# Designing a Two-Helix Binder Against the Helical Face of FliJ

FliJ, a component of the bacterial flagellar export machinery, presents a mixed surface to a would-be binder. The target here is FliJ from Hyphomicrobium, possibly one domain of it. On its helices, a greasy patch (target Leu53, Leu56, Phe57 and Met60) runs into a charged region where acidic residues (target Asp38, Asp39 and Asp42) lie near basic ones (target Arg41 and Arg64). A binder must therefore bury nonpolar surface and pair charges within one footprint.

Target sequence: MRDRVKTLKRVLQVQKKLHALEELKYVRLKQKVQQCQDDQRDLTNSLSSEDALHGLFLDMTVRRVQALRLEEARLAPLIEAQQRVLSEHGARLSNSERLSAELGEELKRTDERLELERLLEAGFAQSGASSEQDR

The binder is a 73-residue minibinder whose two helices both reach the target.

Starting design: SSRRRRREIKAQMEEVWEEVLELRIAIKRVERRLRSGDSDDSEEDRRELRELKRRLKEALKEIKRLWKELKAI

Predicted starting complex, target first:
């Protein structure tokens, strides 16, 4: 019992670290999408400038914005896939946390029962035996 | 030929403009990093920002120089 609880708690700590790594990967994907959107906005806003210099390079700027749109579209399914991975791992982690807590409470109750039994045995009146004197 | 010379100047302007676009994006990325507190080393990022802005200013000056040259033909 006690060895299984310790082993389960070690596995749980590893699962928590792995879950954190998957969550970080998801955050990084979301950051990449945000960067693509920010770059698109920055370049599109430059097209609204009345500066004659920007008008000369309209085709080049539009092509860069289009490339960013394609990259954003490429990232969308990756985010969806990572979201599913994170959800599955979160469910497994939640189940492992529940099991660990249940076994930990069972161990605590067992230890409390054994301690009470030990104290009752040390009380001479119940056993009819003495540790040192009677028999 | 003035036609060849114009084509050469336009090609040079396009090369410099690609650099301008890269620099503008890089500057905005560093500014966002500093603004959001995501910077690992904010003094290094500020140095990078100053250098990027210096390079942008130079690239814009080169574009304007090439533009004047093109109009003179």
């Amino acid at each position: 019992m006690r060895d299984r609880v310790k082993t389960l708690k070690r596995v749980l700590q590893v699962q928590k670290k792995l879950h954190a790594l998957e969550e970080l990967k998801y955050v990084r994907l979301k950051q990449k999408v945000q960067q693509c959107q920010d770059d698109q906005r920055d370049l599109t806003n430059s097209l609204s400038s009345e500066d004659a210099l920007h008008g000369l390079f309209l085709d080049m700027t539009v092509r860069r914005v289009q490339a960013l749109r394609l990259e954003e579209a490429r990232l969308a399914p990756l985010i969806e896939a990572q979201q599913r991975v994170l959800s599955e791992h979160g469910a497994r982690l939640s189940n492992s946390e529940r099991l660990s807590a249940e076994l930990g409470e069972e161990l605590k109750r067992t230890d409390e029962r054994l301690e009470l039994e030990r104290l009752l045995e040390a009380g001479f009146a119940q056993s009819g035996a003495s540790s040192e004197q009677d028999r | 030929s003035s036609r060849r010379r114009r084509r050469e100047i336009k090609a040079q302007m396009e090369e410099v403009w690609e650099e301008v676009l890269e620099l503008r994006i890089a500057i905005k990325r560093v500014e966002r990093r500093l603004r959001s507190g995501d910077s690992d080393d904010s003094e290094e990022d500020r140095r990078e920002l100053r250098e990027l802005k210096r390079r942008l200013k130079e690239a814009l000056k080169e574009i304007k120089r090439l533009w004047k040259e093109l109009k003179a033909i």

In the starting model, helix 1 supplied most of the interface. Trp17 sat in the greasy patch, Ile25 lay against target Asp39 and Leu43, and Arg29 and Arg32 faced the acidic residues. Helix 2 added Ile63 and Trp67. Every structure here, and every gain, loss or tie, is a computed estimate and not a laboratory measurement. Each variant was built on the parent, meaning the best design so far.

## 1. Aspartate in place of Glu22, arginine in place of Lys68

Glu22, on helix 1, formed a salt bridge with target Arg64. Lys68, on helix 2, made no lasting contact with the target. Under this pair of mutations, the interface was predicted to become much stronger, and the variant became the new parent. Asp22 kept the salt bridge, Arg68 still touched nothing, and Trp67 gained packing against target Ala52. Both new side chains kept the charge of the old ones, so the contacts give little explanation for so large a gain, and neither mutation can be credited alone.

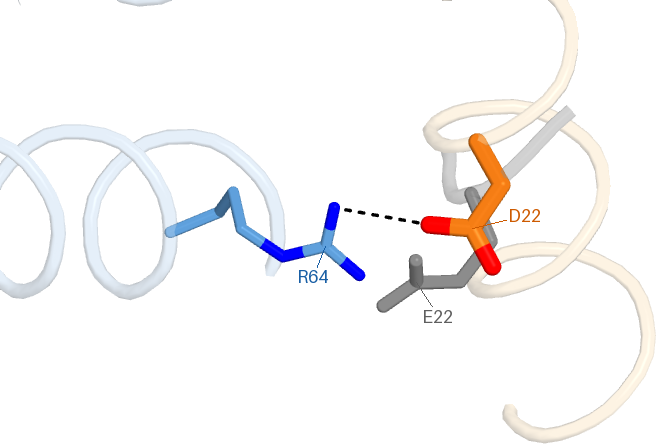
Close-up of aspartate in place of Glu22, with the old side chain in gray, the new one in orange and target Arg64 in blue. Each close-up shows one of several predicted models, with close polar atoms joined by dashes; some don't hold up in repeat predictions, and the text doesn't count them.

## 2. Phenylalanine in place of Met13, tyrosine in place of Leu60

Met13, near the start of helix 1, packed against target Phe57. Leu60, on helix 2, only grazed target Leu53. In simulations of the complex, this variant was predicted to bind far less favorably than the parent, which was retained. The model did not place either new side chain reliably, so there are no new contacts to interpret. Both mutations introduced a bulky aromatic ring, which may have fitted poorly, but the two effects cannot be separated.

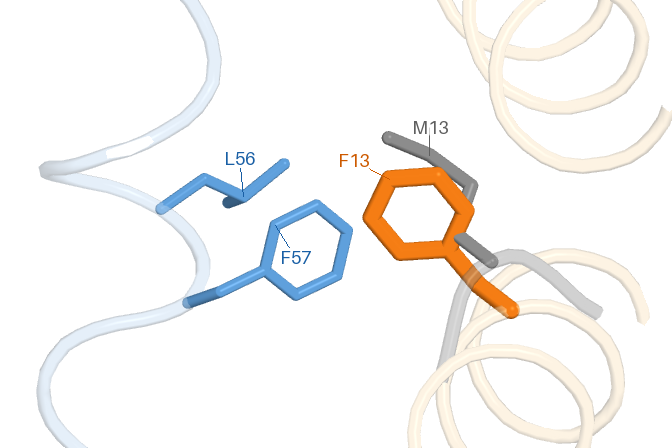
Close-up of phenylalanine in place of Met13, with target Leu56 and Phe57.

## 3. Valine in place of Leu21, glutamine in place of Lys28

Leu21 packed against target Thr61 and Arg64, in the middle of helix 1. Two turns further along, Lys28 lay against target Asp42. Versus the parent, this variant was predicted to be much the weaker binder, and it was dropped. Neither new residue was positioned with confidence. Valine is shorter than leucine, and glutamine lacks the positive charge that suits an aspartate neighbor. Either change, or both, could have contributed.

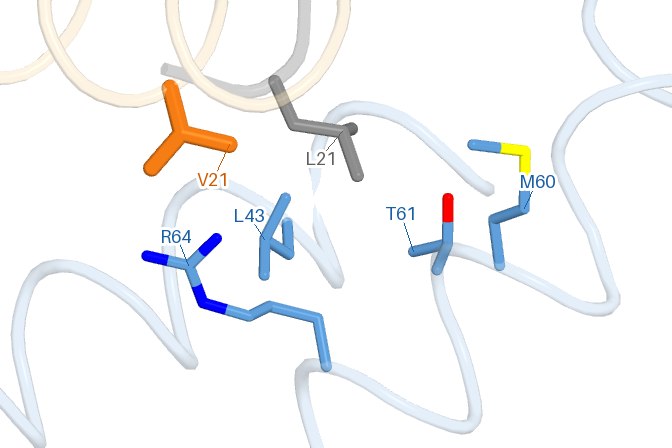
Close-up of valine in place of Leu21, with target Leu43, Met60, Thr61 and Arg64.

## 4. Asparagine in place of Arg29

Arg29 packed against target Gln35 and formed a salt bridge with target Asp39. The mutation was predicted to weaken binding, so the parent kept its arginine. Asn29 made a hydrogen bond to target Gln35 but no longer reached target Asp39. Because this was a single change, the inference is fairly direct: a short, neutral side chain probably could not replace the lost charge pairing.

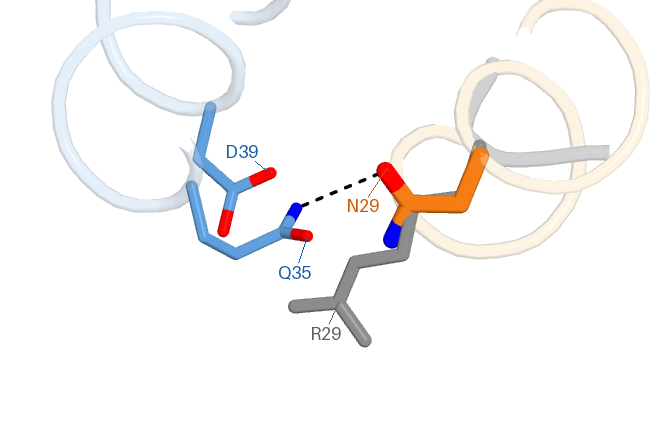
Close-up of asparagine in place of Arg29, with target Gln35 and Asp39.

## 5. Glycine in place of Glu18, glutamate in place of Asp22

Glu18 did two jobs, packing against target Met60 and forming a salt bridge with target Arg64. Asp22 paired with the same arginine, and its mutation restored the residue of the starting design. Under these changes, the interface was predicted to become much weaker, and the parent stood. Glu22 preserved its salt bridge, while Gly18, having no side chain, lost both of the old contacts. Trp67 also lost its packing on target Ala52 and Leu53. The gap at position 18 is a likely contributor, though the pairing of mutations leaves that unproven.

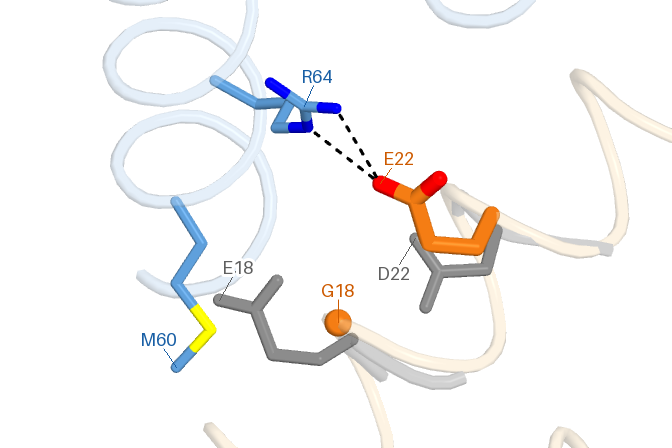
Close-up of glycine in place of Glu18 and glutamate in place of Asp22, with target Met60 and Arg64.

## 6. Leucine in place of Ile25, lysine in place of Leu60, arginine in place of Lys64

Ile25 packed against target Asp39 and Leu43. On helix 2, Leu60 only skimmed target Leu53, while Lys64 packed against it. In simulations of the complex, this variant was predicted to bind more favorably than the parent, and all three mutations were carried forward. Leu25 and Arg64 kept the contacts of their predecessors, and Lys60 now packed properly on target Leu53. Trp67, however, lost its contacts with target Ala52 and Leu53. The fuller contact from Lys60 may have helped, but the three changes were not separated.

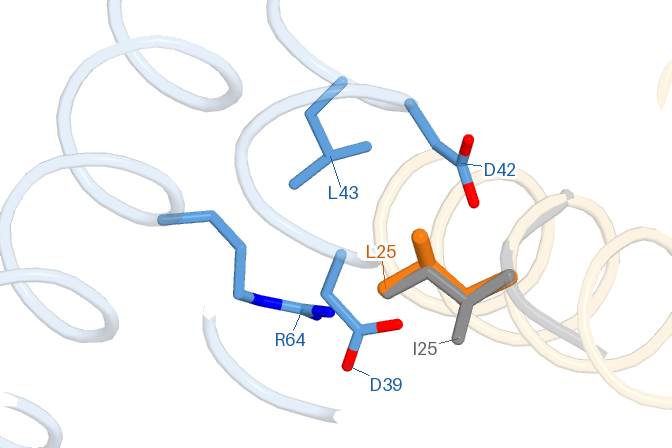
Close-up of leucine in place of Ile25, with target Asp39, Asp42, Leu43 and Arg64.

## 7. Methionine in place of Glu14

Glu14, one turn before Trp17 on helix 1, packed against target Met60. Versus the parent, the methionine variant was probably the weaker binder by this prediction, and Glu14 stayed. Met14 still packed on target Met60, and Arg24 gained a contact with target His54. Against that, Leu21 lost target Thr61 and Lys60 lost target Leu53. Since packing at position 14 survived, the loss of the negative charge is one possible reason, although the contacts do not demonstrate it.

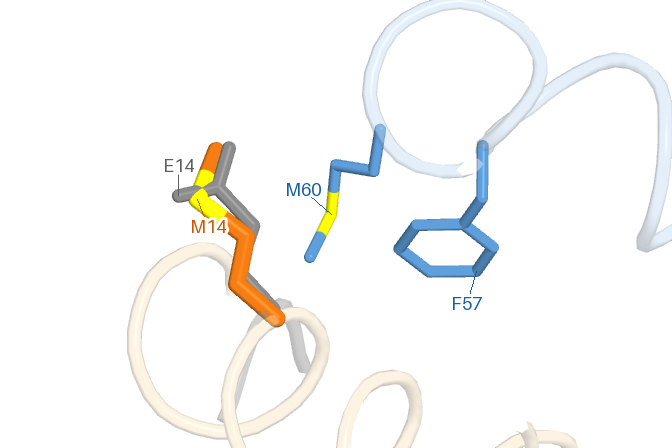
Close-up of methionine in place of Glu14, with target Phe57 and Met60.

## 8. Phenylalanine in place of Leu25, threonine in place of Trp67

Leu25 lay against target Asp39 and Leu43, and Trp67, near the end of helix 2, covered target Leu56. This pair of mutations was predicted to weaken binding greatly, and the parent was unchanged. Phe25 kept both old contacts and added target Arg64, but Thr67 hardly met target Leu56. Elsewhere, Leu21 lost target Thr61 and Ile63 lost target Leu53. Threonine is much smaller than tryptophan and would be expected to cover less nonpolar surface, but the part played by Phe25 remains open.

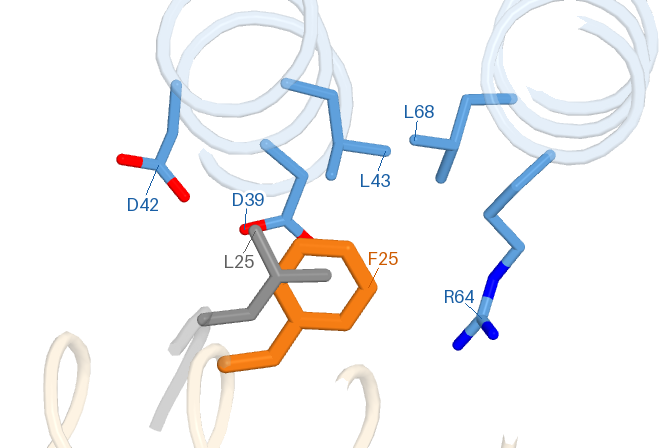
Close-up of phenylalanine in place of Leu25, with target Asp39, Asp42, Leu43, Arg64 and Leu68.

## 9. Threonine in place of Trp17, tyrosine in place of Glu18, asparagine in place of Leu21

These mutations fell in the heart of helix 1. Trp17 packed against target Leu53, His54, Phe57 and Met60 and hydrogen-bonded to target Thr61. Glu18 touched target Met60 and paired with target Arg64, and Leu21 packed on target Thr61 and Arg64. Under the triple change, the interface was predicted to become much weaker, and the parent was kept. Thr17 held only target Phe57 and Met60. Tyr18 kept target Met60 but lost the salt bridge, while Asn21 packed on target Leu43 and hydrogen-bonded to target Thr61. Several neighbors shifted their contacts too. Loss of the large tryptophan surface probably mattered, but the other two changes may have as well.

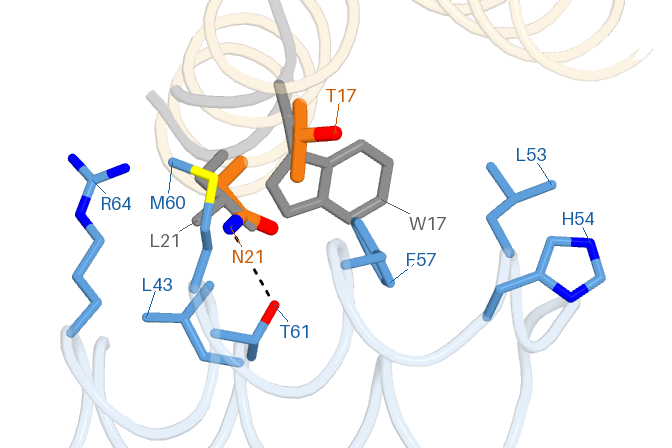
Close-up of threonine in place of Trp17 and asparagine in place of Leu21, with target Leu43, Leu53, His54, Phe57, Met60, Thr61 and Arg64.

## 10. Histidine in place of Arg24, valine in place of Leu25, leucine in place of Lys60

Arg24 had only marginal contact with target Ser46 and His54. Leu25 packed on target Asp39 and Leu43, and Lys60 on target Leu53. In simulations of the complex, this variant was predicted to bind about as favorably as the parent, which was not replaced. His24 packed on target Asp42 and hydrogen-bonded to its backbone, and Val25 kept both of Leu25's contacts. Leu60 fell back to a slight touch on target Leu53, while Leu21 and Trp67 each gained a contact. Gains and losses may have offset one another, so the tie does not show that each change was harmless.

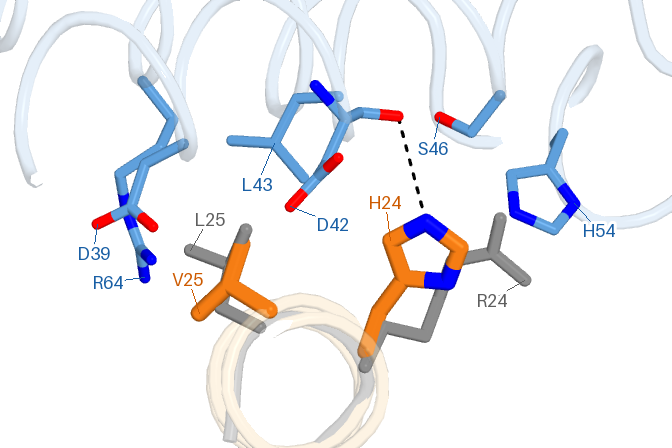
Close-up of histidine in place of Arg24 and valine in place of Leu25, with target Asp39, Asp42, Leu43, Ser46, His54 and Arg64.

## 11. Glutamate in place of Asp22, tyrosine in place of Leu25

Asp22 held its salt bridge with target Arg64, and Leu25 its packing on target Asp39 and Leu43. Versus the parent, this variant was predicted to be much the weaker binder, and both original residues were retained. The model settled on no dependable position for either replacement. Tyrosine is larger and more polar than leucine, which may suit this spot poorly, but the accompanying change at position 22 prevents a firm assignment.

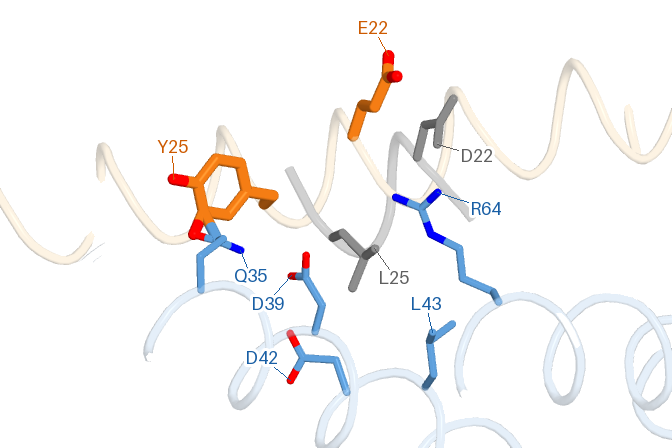
Close-up of glutamate in place of Asp22 and tyrosine in place of Leu25, with target Gln35, Asp39, Asp42, Leu43 and Arg64.

## 12. Glutamate in place of Arg3

Arg3 sat at the beginning of helix 1, with no lasting contact to the target. Reversing its charge was predicted to have no real effect on binding, and the parent remained as it was. Glu3 also touched nothing. A residue this remote from the interface would be expected to matter little to it.

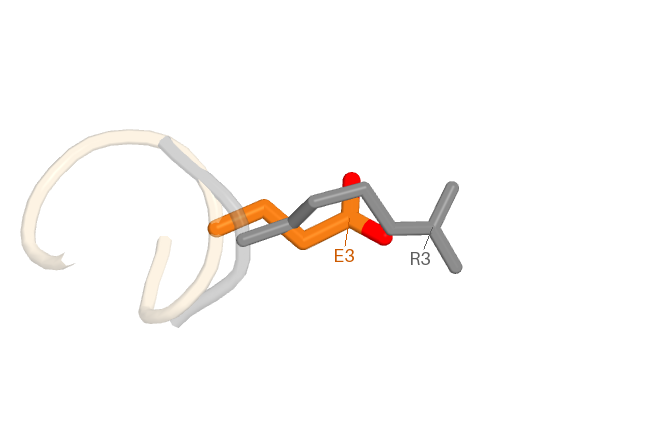
Close-up of glutamate in place of Arg3, where no target residue is near enough to be drawn.

## 13. Methionine in place of Leu21, phenylalanine in place of Leu25, arginine in place of Lys28

Leu21 packed on target Thr61 and Arg64, Leu25 on target Asp39 and Leu43, and Lys28 on target Asp42. Under the three mutations, the interface was predicted to become weaker, and none was adopted. Met21 exchanged target Thr61 for Leu43, and Phe25 kept its predecessor's contacts. Arg28 gained a salt bridge with target Asp42, but Arg32 lost its own pairing with that residue and its packing on target Asp38. The two arginines may have competed for one acidic partner, which would leave little net gain.

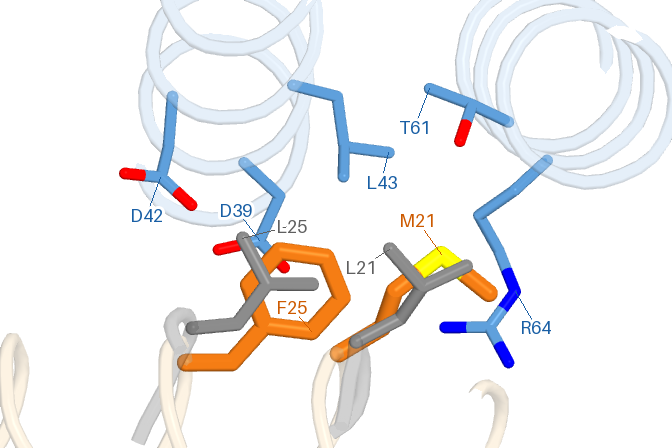
Close-up of methionine in place of Leu21 and phenylalanine in place of Leu25, with target Asp39, Asp42, Leu43, Thr61 and Arg64.

## 14. Tyrosine in place of Arg32

Arg32 formed salt bridges with target Asp38 and Asp42, although it also sat near the like charge of target Arg41. In simulations of the complex, the tyrosine variant was predicted to bind far less favorably than the parent, so Arg32 stayed. Tyr32 made no lasting contact. Arg24 picked up a salt bridge with target Asp42, but Leu21 lost target Thr61 and binder Arg64 lost target Leu53. The contacts record these losses without showing why the predicted drop was so large.

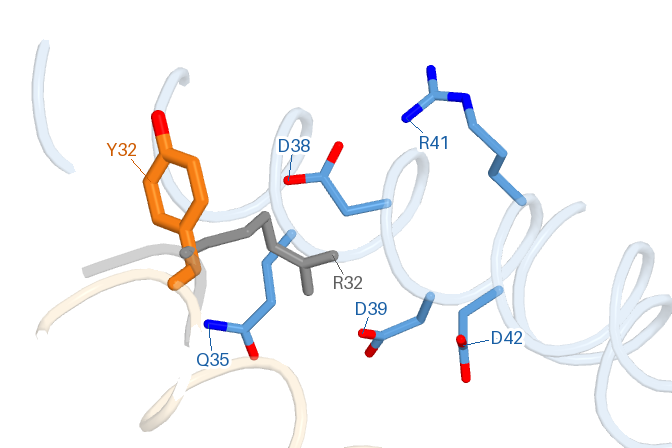
Close-up of tyrosine in place of Arg32, with target Gln35, Asp38, Asp39, Arg41 and Asp42.

## 15. Isoleucine in place of Arg24

Arg24 still made only marginal contact with target Ser46 and His54. Versus the parent, the isoleucine variant was probably the stronger binder by this prediction, and it became the new parent. Ile24 touched the same two residues lightly, along with target Leu43. Leu21 also gained packing on target Leu43, and Lys60 gained a hydrogen bond to target His54. A nonpolar side chain probably suits the neighborhood of a leucine better than a charged one with no firm partner.

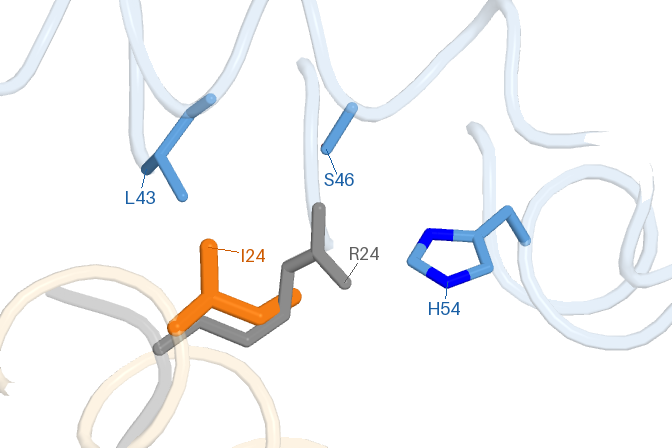
Close-up of isoleucine in place of Arg24, with target Leu43, Ser46 and His54.

## 16. Phenylalanine in place of Glu14, histidine in place of Arg32

Glu14 packed on target Met60, and Arg32 paired with target Asp38 and Asp42. The double mutation was predicted to weaken binding, and the parent was kept. Phe14 packed on target Phe57 as well as Met60, whereas His32 made no lasting contact. Lys60 lost its hydrogen bond to target His54. Extra aromatic packing at position 14 evidently did not rescue the prediction, but the contacts do not reveal which mutation cost more.

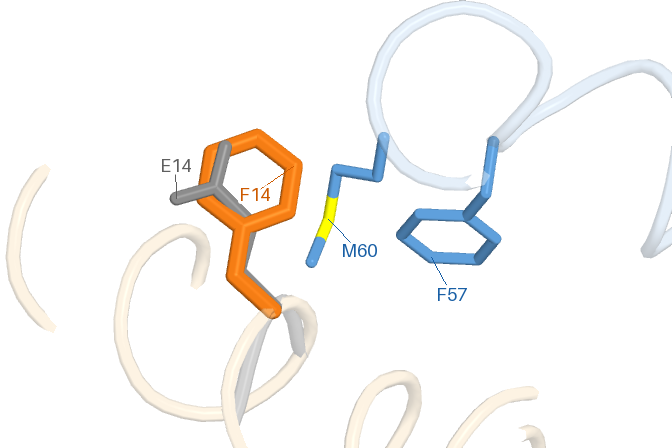
Close-up of phenylalanine in place of Glu14, with target Phe57 and Met60.

## 17. Methionine in place of Arg32

This mutation tested position 32 alone, again removing the arginine that paired with target Asp38 and Asp42. Under it, the interface was predicted to become neither stronger nor weaker, and the parent was not replaced. Met32 made no lasting contact, so the salt bridges vanished without a predicted penalty. Perhaps their benefit was offset by the nearby like charge of target Arg41. Lost charge pairing alone therefore does not account for the poor result with tyrosine.

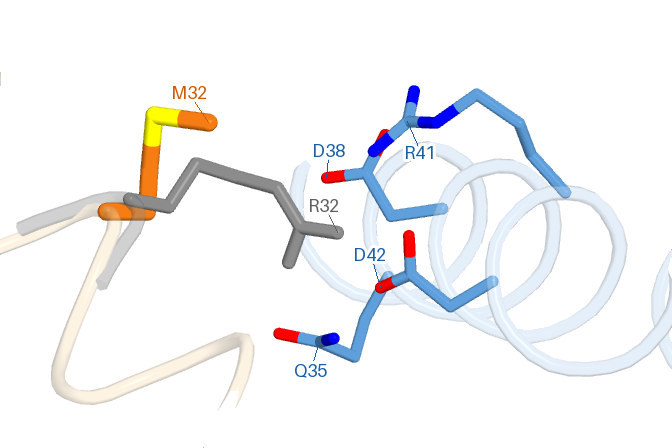
Close-up of methionine in place of Arg32, with target Gln35, Asp38, Arg41 and Asp42.

## 18. Isoleucine in place of Leu25

Leu25 packed on target Asp39 and Leu43, and this mutation restored the residue of the starting design. In simulations of the complex, the variant was predicted to bind as favorably as the parent, which kept its leucine. Ile25 made the same two contacts, and Ile24 packed more firmly on target Leu43. The two side chains are similar in size and equally nonpolar, which probably explains the tie.

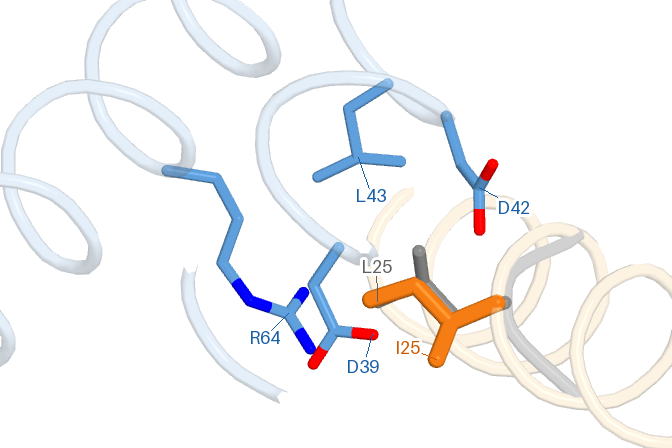
Close-up of isoleucine in place of Leu25, with target Asp39, Asp42, Leu43 and Arg64.

## 19. Glutamate in place of Leu25, leucine in place of Arg29

Leu25 contacted target Asp39 and Leu43, and Arg29 formed its salt bridge with target Asp39. Versus the parent, this variant was predicted to be much the weaker binder, and it was rejected. Neither new side chain was placed reliably. The pair put a negative charge near target Asp39 and removed a positive one, a combination likely to be unfavorable there.

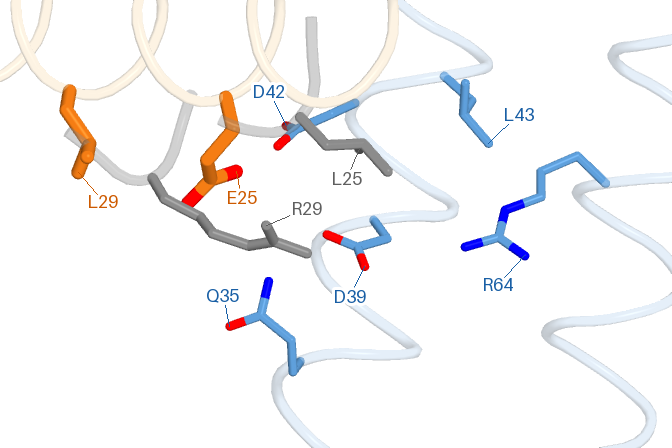
Close-up of glutamate in place of Leu25 and leucine in place of Arg29, with target Gln35, Asp39, Asp42, Leu43 and Arg64.

## The best design

The best design overall was the parent from variant 15. It carried Asp22, Ile24, Leu25, Lys60, Arg64 and Arg68, and was predicted to bind far better than the starting design. In its model, Lys60 and binder Arg64 both formed salt bridges with target Asp51.

Final sequence: SSRRRRREIKAQMEEVWEEVLDLILAIKRVERRLRSGDSDDSEEDRRELRELKRRLKEAKKEIRRLWRELKAI

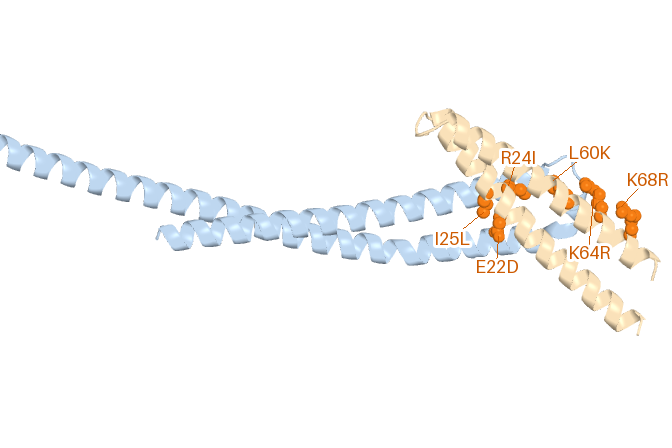
The whole final complex, with the target in pale blue, the binder in pale orange and the side chains that differ from the start as orange spheres.

## What this target wants from a binder

The predictions favor a helix 1 that is nonpolar at its center and charged around it. Trp17 spans the greasy patch, and Leu21 continues the contact toward target Leu43, Thr61 and Arg64. Replacements at both positions appeared only in losing combinations, so keeping them is prudent, not proven. Position 25 wants a medium-sized aliphatic side chain: isoleucine matched leucine, and valine appeared in a tied combination. Phenylalanine, tyrosine and glutamate there all appeared in losing ones. At position 24, isoleucine was favored over arginine.

Charge needs to match its surroundings. Arg29 has the clearest support, since asparagine alone was predicted to be worse. Lys28 also faces an aspartate, and acids at 18 and 22 suit target Arg64, though none of these three was tested alone. Glu14 is better kept than exchanged for methionine. Position 32 is a caution: methionine was tolerated in the predictions and tyrosine was not, so a visible salt bridge is not always worth much.

On helix 2, Trp67 covers target Leu56 and is best left alone, while basic residues at 60 and 64 suit target Asp51. That last preference is tentative, because leucine at 60 also appeared in a tied combination. What the predictions advise against is aromatic bulk at 25 or 32, negative charge beside target Asp39, and small residues where tryptophan fills the greasy patch.